The target is a hemerythrin-like domain-containing protein, or possibly one domain of it.

Target sequence: MNVFEALRQDHDVQRELLEQLADTSGDEQVRRQGFAKLKTELTEHAAAEEKHFYAHLMQHEQTQDKARHSVAEHHDIDECIEQLEKTDYSSPQWLQLFKELQHLVSHHLEEEEQEVFQMGGKVLTDQQKEDLGSQYRNDMEKRRSA

Starting antibody Fv, numbered sequentially along each chain: VH: EVQLVESGGGLVKPGGSLKLSCTASGFTLRKYHLSWVRQTPEKRLEWVAFILYGGIFQYYPDTVKGRFTISRDNAENTLYLQMSSLKSEDTAIYYCARHFYSSFAYWGLGTTLTVSS VL: DIQMTQSPSSLSASLGGRVTITCKASQDINEDLAWYQHKPGKGPRLLIHYTNRLHPGIPSRFSGSGSGRDYSFSISNLEPEDVATYYCLQWHFTYSFGAGTKLELK

In silico complex, binder last:
């Protein structure tokens, strides 16, 4: 499995969790449990993606501005997660902020899959794509079991 | 309260150098992306430098690349812009800005650089 | 570089009225667009981010819309404090501003 396939698989997990949580109305326990799982997926994916994928893209002039942009968006997502944690989970304000998170993540994933991965494919060899995919998957297994 | 205060502007001859400072209060500078943005005499706004949260990556437009350096001192909660090989087109009011998501949300009042012979 | 063409360069409108400002990008910017208000002697003020999302504390009489290359910003129920210059910003992988629109009241 190359790095793009591995990243897309985890993106689909994130999309599913986002959709499930957006379809809630005031159930604090459902929101707490689902959001904790979503937070872990988003933050560990971002860290592993930066370590194994974006670190390589930043070495190439063709891709470094896209890598910088995507890493900045990871931080924007982290800031939104922090605000959700400080908001009353049973409130309508929580759902409003959660839909902001859903927008940020969806926009970020679309940019990665439609623009960043395409340019990444031009600067990485087939061997690099396979090696980075294995490194990313191994790292995510460790992060998910910790 | 989030506040950003720029200082260090002045009059410089072409080819000269100047270092601007931006002191932050009400937030931890290390946690945020930061930028310098300038307003020209023609009232155009131009981004001139970006530093990633944590401080390890910097990014510049081609117009200043190689001449300007953004840096930060997290212990002093201060952002810097080191400018060299200054040109008349660098004349502007320089703002530091803290990002909100990908846009520039919190700005200082600016400090003026004039480059003239 | 992505160029932003902002129109008009100046506006004059009546108190209580409505104005619309446009920005056109030289390429698709995927809604990566913000709107700013700038008054002399102050730093710019973020009004709207991600095309149509009000920044916290901004009144709902400010609004934005658009997609692709074509974006609009509107102010309804104009007030005296709305006298300012307004700018769009795009951040689609790099940063560029529109040239600005100076708003005056009649």
């Amino acid at each position: 499995m190359n790095v793009f396939e591995a990243l897309r698989q985890d993106h689909d997990v994130q999309r599913e969790l986002l959709e499930q949580l957006a379809d809630t109305s005031g159930d604090e326990q459902v929101r707490r449990q689902g959001f904790a799982k979503l937070k872990t997926e988003l933050t560990e994916h971002a860290a592993a993606e930066e370590k194994h994928f974006y670190a390589h893209l930043m070495q190439h002039e063709q891709t470094q501005d896209k890598a910088r942009h995507s890493v900045a968006e990871h931080h924007d997502i982290d800031e939104c997660i922090e605000q959700l944690e400080k908001t009353d989970y049973s409130s309508p304000q929580w759902l409003q902020l959660f839909k902001e998170l859903q927008h940020l993540v969806s926009h970020h994933l679309e940019e990665e899959e439609q623009e960043v991965f395409q340019m990444g494919g031009k600067v990485l060899t087939d061997q690099q794509k396979e090696d980075l995919g294995s490194q990313y998957r191994n790292d995510m297994e460790k992060r998910r079991s910790a | 309260e989030v506040q950003l205060v720029e200082s260090g502007g002045g009059l410089v001859k072409p080819g000269g150098s100047l270092k601007l400072s931006c002191t932050a209060s009400g937030f931890t500078l290390r946690k945020y992306h930061l930028s310098w943005v300038r307003q020209t005499p023609e009232k155009r706004l131009e981004w001139v430098a970006f530093i990633l949260y944590g401080g390890i990556f910097q990014y510049y437009p081609d117009t200043v690349k190689g001449r300007f350096t953004i840096s930060r001192d997290n212990a002093e909660n201060t952002l810097y812009l080191q400018m060299s090989s200054l040109k008349s087109e660098d004349t502007a009011i320089y703002y530091c800005a803290r990002h909100f998501y990908s846009s520039f949300a919190y700005w200082g009042l600016g400090t003026t650089l004039t480059v003239s012979s | 570089d992505i160029q932003m063409t902002q129109s008009p360069s100046s506006l004059s409108a009546s108190l209580g009225g409505r104005v619309t400002i446009t920005c056109k990008a030289s390429q698709d910017i995927n809604e990566d667009l913000a709107w700013y208000q700038h008054k002399p002697g102050k730093g710019p003020r973020l009004l709207i981010h991600y095309t149509n999302r009000l920044h916290p504390g901004i009144p709902s009489r400010f609004s934005g819309s658009g997609s692709g290359r074509d974006y609009s910003f509107s102010i309804s129920n104009l007030e005296p404090e709305d006298v300012a210059t307004y700018y769009c910003l795009q951040w689609h992988f790099t940063y560029s501003f529109g040239a600005g629109t100076k708003l005056e009241l009649k």

All structures and outcomes here come from computer prediction, not measurement, and real binding may differ.

For the heavy-chain Y101D mutant, predicted affinity falls sharply relative to the parent, the best design so far. In CDR-H3, Y101 rests against target D76 and L104, whereas the mutant cannot be placed reliably on the target. Aspartate probably gives up that packing while bringing negative charge to an acidic surface.

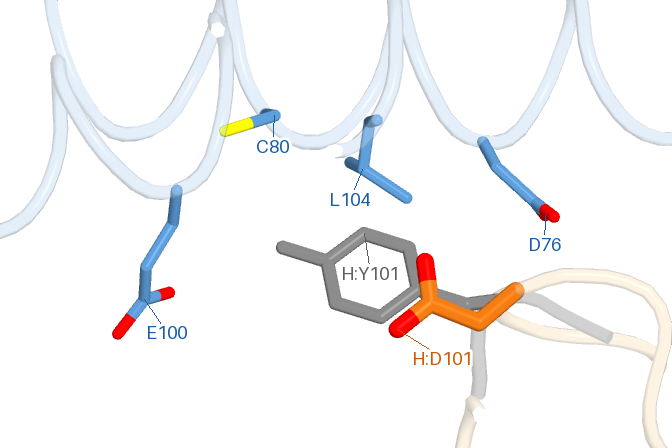
Heavy-chain Y101D near target D76, C80, E100 and L104, with the old side chain gray, the new one orange and target residues blue. Throughout, dashed lines are the polar contacts of just the one model drawn; the description keeps to bonds found in a majority of the models.

Next is light-chain T94W, and the predicted verdict is a severely impaired binder. This CDR-L3 threonine only grazes target R68, and with tryptophan no dependable complex emerges. The large ring may not fit, since a residue with little contact need not have room to spare.

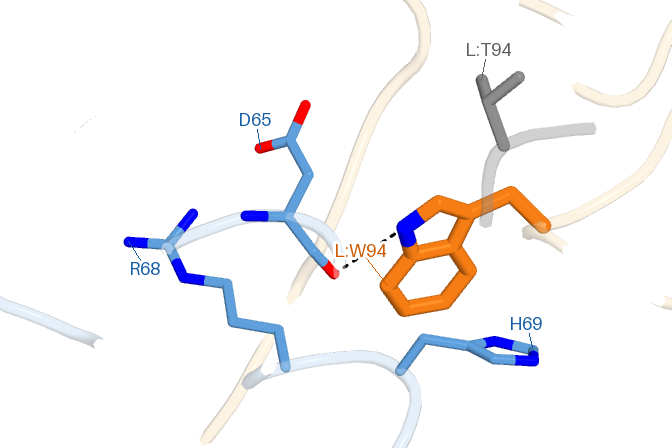
Light-chain T94W near target D65, R68 and H69.

Light-chain Y50I comes out as a large predicted loss. The CDR-L2 tyrosine lies against target H103, L104 and H107, while the isoleucine mutant finds no convincing binding position. A shorter, branched side chain probably cannot cover this helical face as the flat ring does.

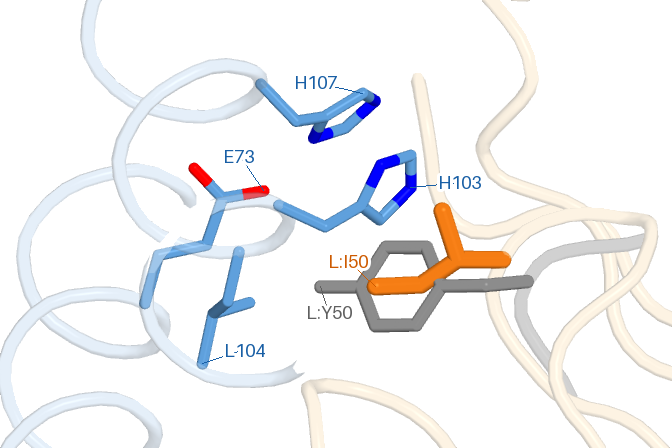
Light-chain Y50I near target E73, H103, L104 and H107.

The heavy-chain Y101R mutant is predicted to bind better than the parent. Like tyrosine, arginine packs against target L104, but it also reaches C80, forms salt bridges with E79 and E100, and hydrogen-bonds to Q83 and, through the backbone, D76. Light-chain H92 and F93 also pick up target E111. A long, positively charged side chain appears to suit this partly nonpolar, acid-rimmed site. This mutant becomes the parent.

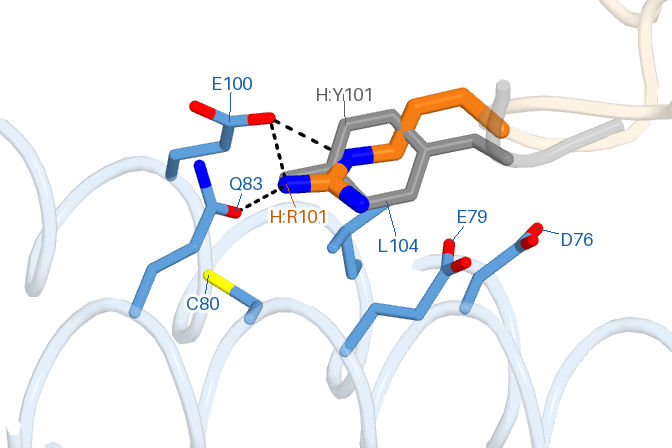
Heavy-chain Y101R near target D76, E79, C80, Q83, E100 and L104.

Heavy-chain R101H looks like a big step backward in predicted binding. Of arginine's contacts, histidine keeps only the backbone hydrogen bond to target D76, and a new salt bridge from light-chain R53 to target E100 does not compensate. Shorter and mostly uncharged, histidine seems to supply neither arginine's reach and charge nor tyrosine's packing. R101 stays.

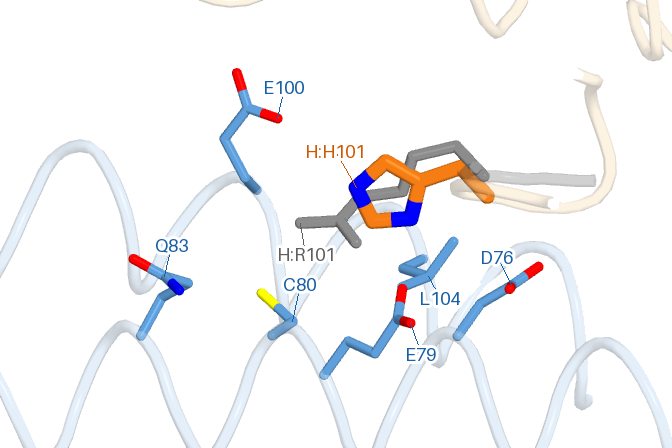
Heavy-chain R101H near target D76, E79, C80, Q83, E100 and L104.

With heavy-chain F57D, predicted affinity stays about level. The CDR-H2 phenylalanine leans on target M58 and R68, whereas aspartate makes no lasting contact. Heavy-chain L52 gains packing on target A72, and heavy-chain Y32 loses it on target H75. The ring seems dispensable, but with nothing gained overall the parent is kept.

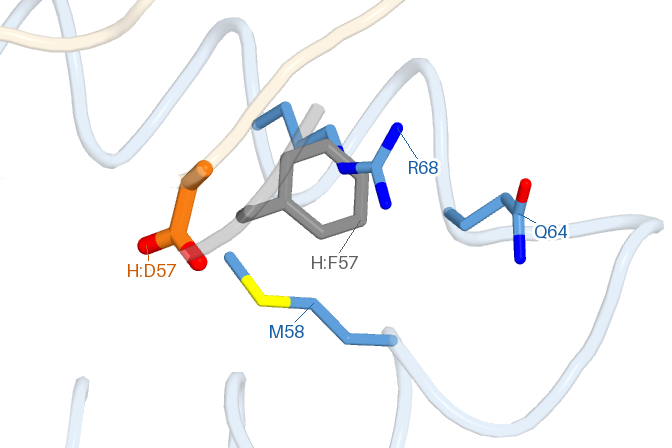
Heavy-chain F57D near target M58, Q64 and R68.

For light-chain N30Y, the predicted verdict is an impaired binder. The CDR-L1 asparagine only brushes target H107, E111 and E115. Tyrosine packs against both glutamates and hydrogen-bonds to E115 and, through the backbone, H107. However, light-chain F93 loses target E111 and heavy-chain Y32 loses target H75. The added bulk may unsettle other contacts, though the cause is unclear.

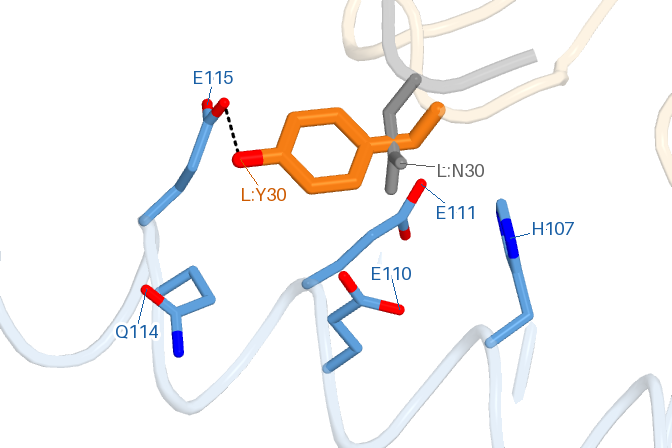
Light-chain N30Y near target H107, E110, E111, Q114 and E115.

Heavy-chain F100G and S102K with light-chain D32S amount to a large predicted loss. In the parent's CDR-H3, F100 skims target E79 and S102 hydrogen-bonds to target D76. In CDR-L1, D32 hydrogen-bonds to target H107, despite the like charges of E73 and E111 nearby. The mutant yields no trustworthy complex. Glycine may loosen the loop or lysine may crowd it, but no single substitution can be blamed.

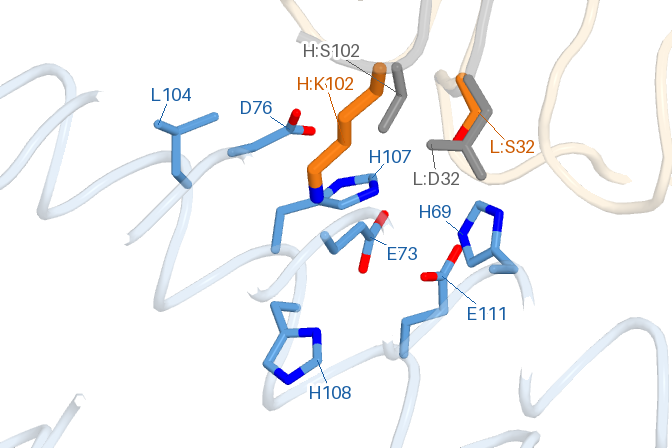
Heavy-chain S102K and light-chain D32S, laid onto the parent's pose, near target H69, E73, D76, H107 and E111.

The mutant combining heavy-chain F50I and Y53R with light-chain F93L is predicted to bind about as well as the parent. In CDR-H2, isoleucine gives up most of the ring's contact with target R68, while R53 stays against target H75 and adds a salt bridge to D78. In CDR-L3, F93 spreads over target D65, K66, H69, E111, E115 and V116, with a backbone hydrogen bond to R68, but leucine retains only D65. Gains may offset losses, or that broad contact may matter less than its size suggests. The parent stands.

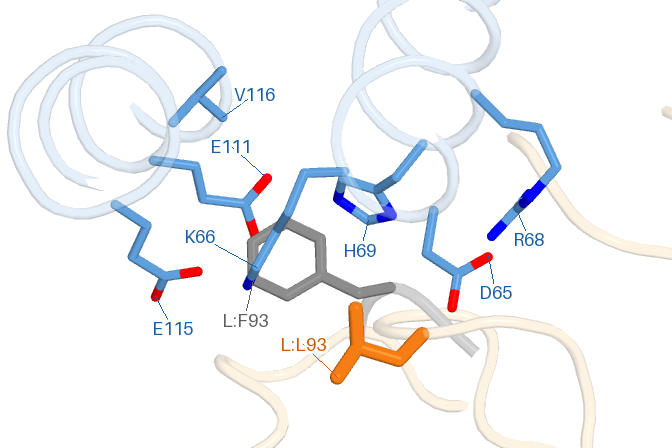
Light-chain F93L near target D65, K66, R68, H69, E111, E115 and V116.

Heavy-chain H33Y and F50D with light-chain H92T look like a wash in predicted binding. In CDR-H1, tyrosine keeps histidine's packing on target A72 and H75 and extends to V71, hydrogen-bonding to its backbone. D50 replaces ring packing on target R68 with a salt bridge. In CDR-L3, T92 trades hydrogen bonds with target E111 and E115 for one with K66. These exchanges may balance, and none is carried forward.

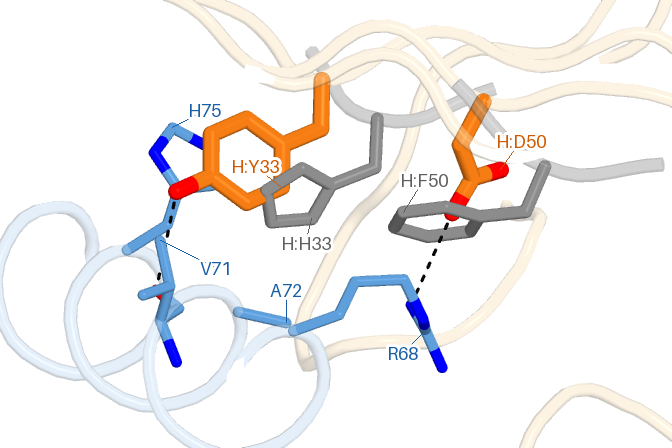
Heavy-chain H33Y and F50D near target R68, V71, A72 and H75.

For light-chain Y95S, predicted affinity drops steeply. This CDR-L3 tyrosine packs against target R68 and hydrogen-bonds to it, while serine makes no steady contact. Heavy-chain F50 and F57 and light-chain F93 lose their hold on R68 too, suggesting that the tyrosine positions this arginine for the surrounding residues.

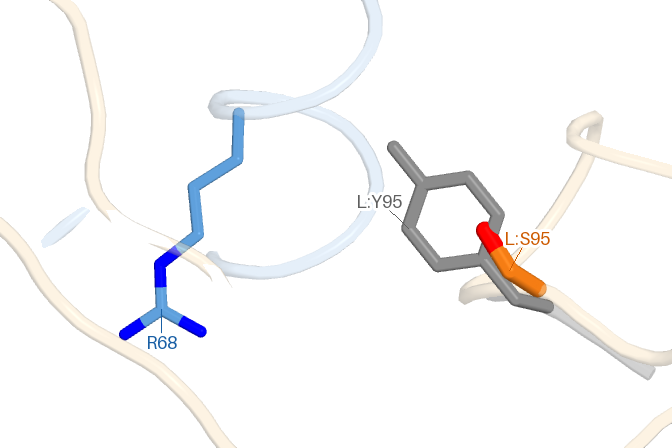
Light-chain Y95S beside target R68.

For light-chain W91R, the predicted verdict is an improved binder. Both residues at this CDR-L3 position make a backbone hydrogen bond to target H69, and the only new contact is heavy-chain R101 packing against target D76. That hardly explains the gain, although positive charge may be welcome near target E73. This mutant becomes the parent.

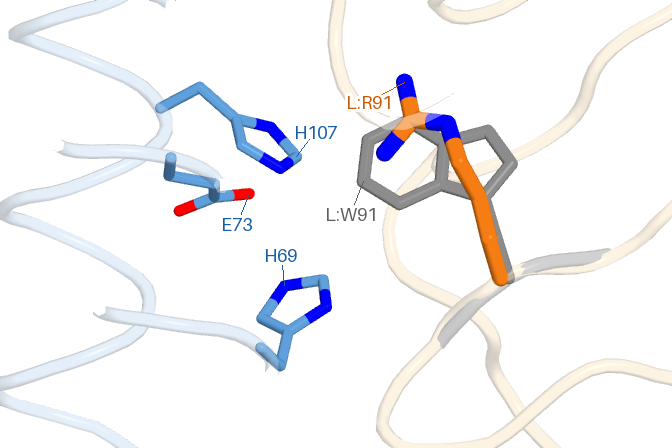
Light-chain W91R near target H69, E73 and H107.

Heavy-chain S102D with light-chain H49A and Y50W registers as a predicted loss. D102 keeps the backbone hydrogen bond to target D76 and gains a salt bridge with R68 and a hydrogen bond to H69, but loses serine's side-chain bond to D76. The framework substitution H49A removes a faint contact with target E100. Light-chain Y50 hydrogen-bonds to target D76 and packs on L104 and H107, whereas tryptophan just grazes L104. Heavy-chain R101 also loses a bond to D76. A weaker grip on D76 and the L104 helix is a plausible cause, though the substitutions cannot be separated.

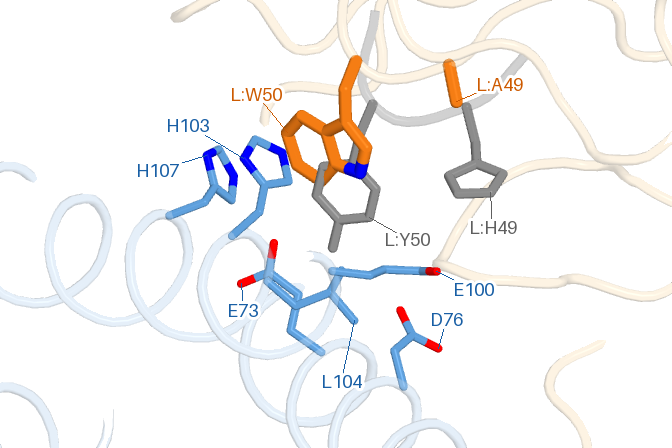
Light-chain Y50W and H49A near target E73, D76, E100, H103, L104 and H107.

The mutant with heavy-chain Y32Q, G55L and F100Y is predicted to bind better than the parent. In CDR-H1, glutamine loses most of tyrosine's packing on target H75. In CDR-H2, leucine reaches target M58, which glycine does not, and heavy-chain L52 joins it there. In CDR-H3, Y100 keeps the ring against target E79 and adds a hydrogen bond to Q83. The nonpolar contact and the new hydroxyl may both help, but the credit is shared, and all three substitutions are kept.

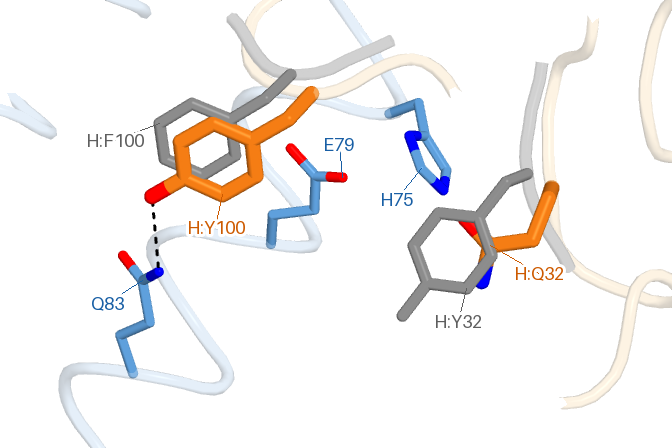
Heavy-chain F100Y and Y32Q near target H75, E79 and Q83.

This mutant is the best design overall, predicted to bind far better than the starting antibody, with a confidently modelled interface. It carries heavy-chain Y32Q, G55L, F100Y and Y101R and light-chain W91R.

Final sequence: VH: EVQLVESGGGLVKPGGSLKLSCTASGFTLRKQHLSWVRQTPEKRLEWVAFILYGLIFQYYPDTVKGRFTISRDNAENTLYLQMSSLKSEDTAIYYCARHYRSSFAYWGLGTTLTVSS VL: DIQMTQSPSSLSASLGGRVTITCKASQDINEDLAWYQHKPGKGPRLLIHYTNRLHPGIPSRFSGSGSGRDYSFSISNLEPEDVATYYCLQRHFTYSFGAGTKLELK

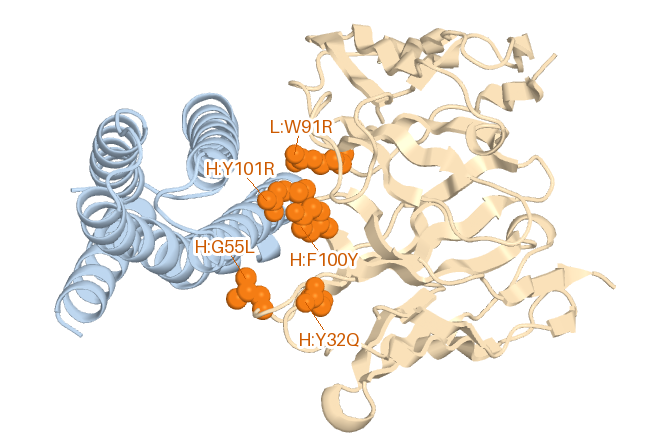
The final complex, with the target pale blue, the binder pale orange and the side chains that differ from the start shown as orange spheres.

The predictions favor a binder that meets this acidic, helical surface with well-placed positive charges. Heavy-chain 101 does best with arginine, which spans target E79 and E100 while packing on C80 and L104. Light-chain 91 also prefers arginine to tryptophan, and in the final complex it forms a salt bridge with target E73.

They also favor tyrosine at light-chain 50, against target H103, L104 and H107, and at light-chain 95, holding target R68. Less certainly, since these positions are changed only in combinations, they favor heavy-chain S102 bonding to target D76, heavy-chain Y100 reaching target Q83 and heavy-chain L55 against target M58. Heavy-chain 57 appears tolerant, as do heavy-chain 33, 50 and 53 and light-chain 92 and 93 in the combinations tried.

The changes to avoid, by these predictions, are aspartate or histidine at heavy-chain 101, smaller replacements for light-chain Y50 and Y95, and bulky rings at light-chain 30 and 94.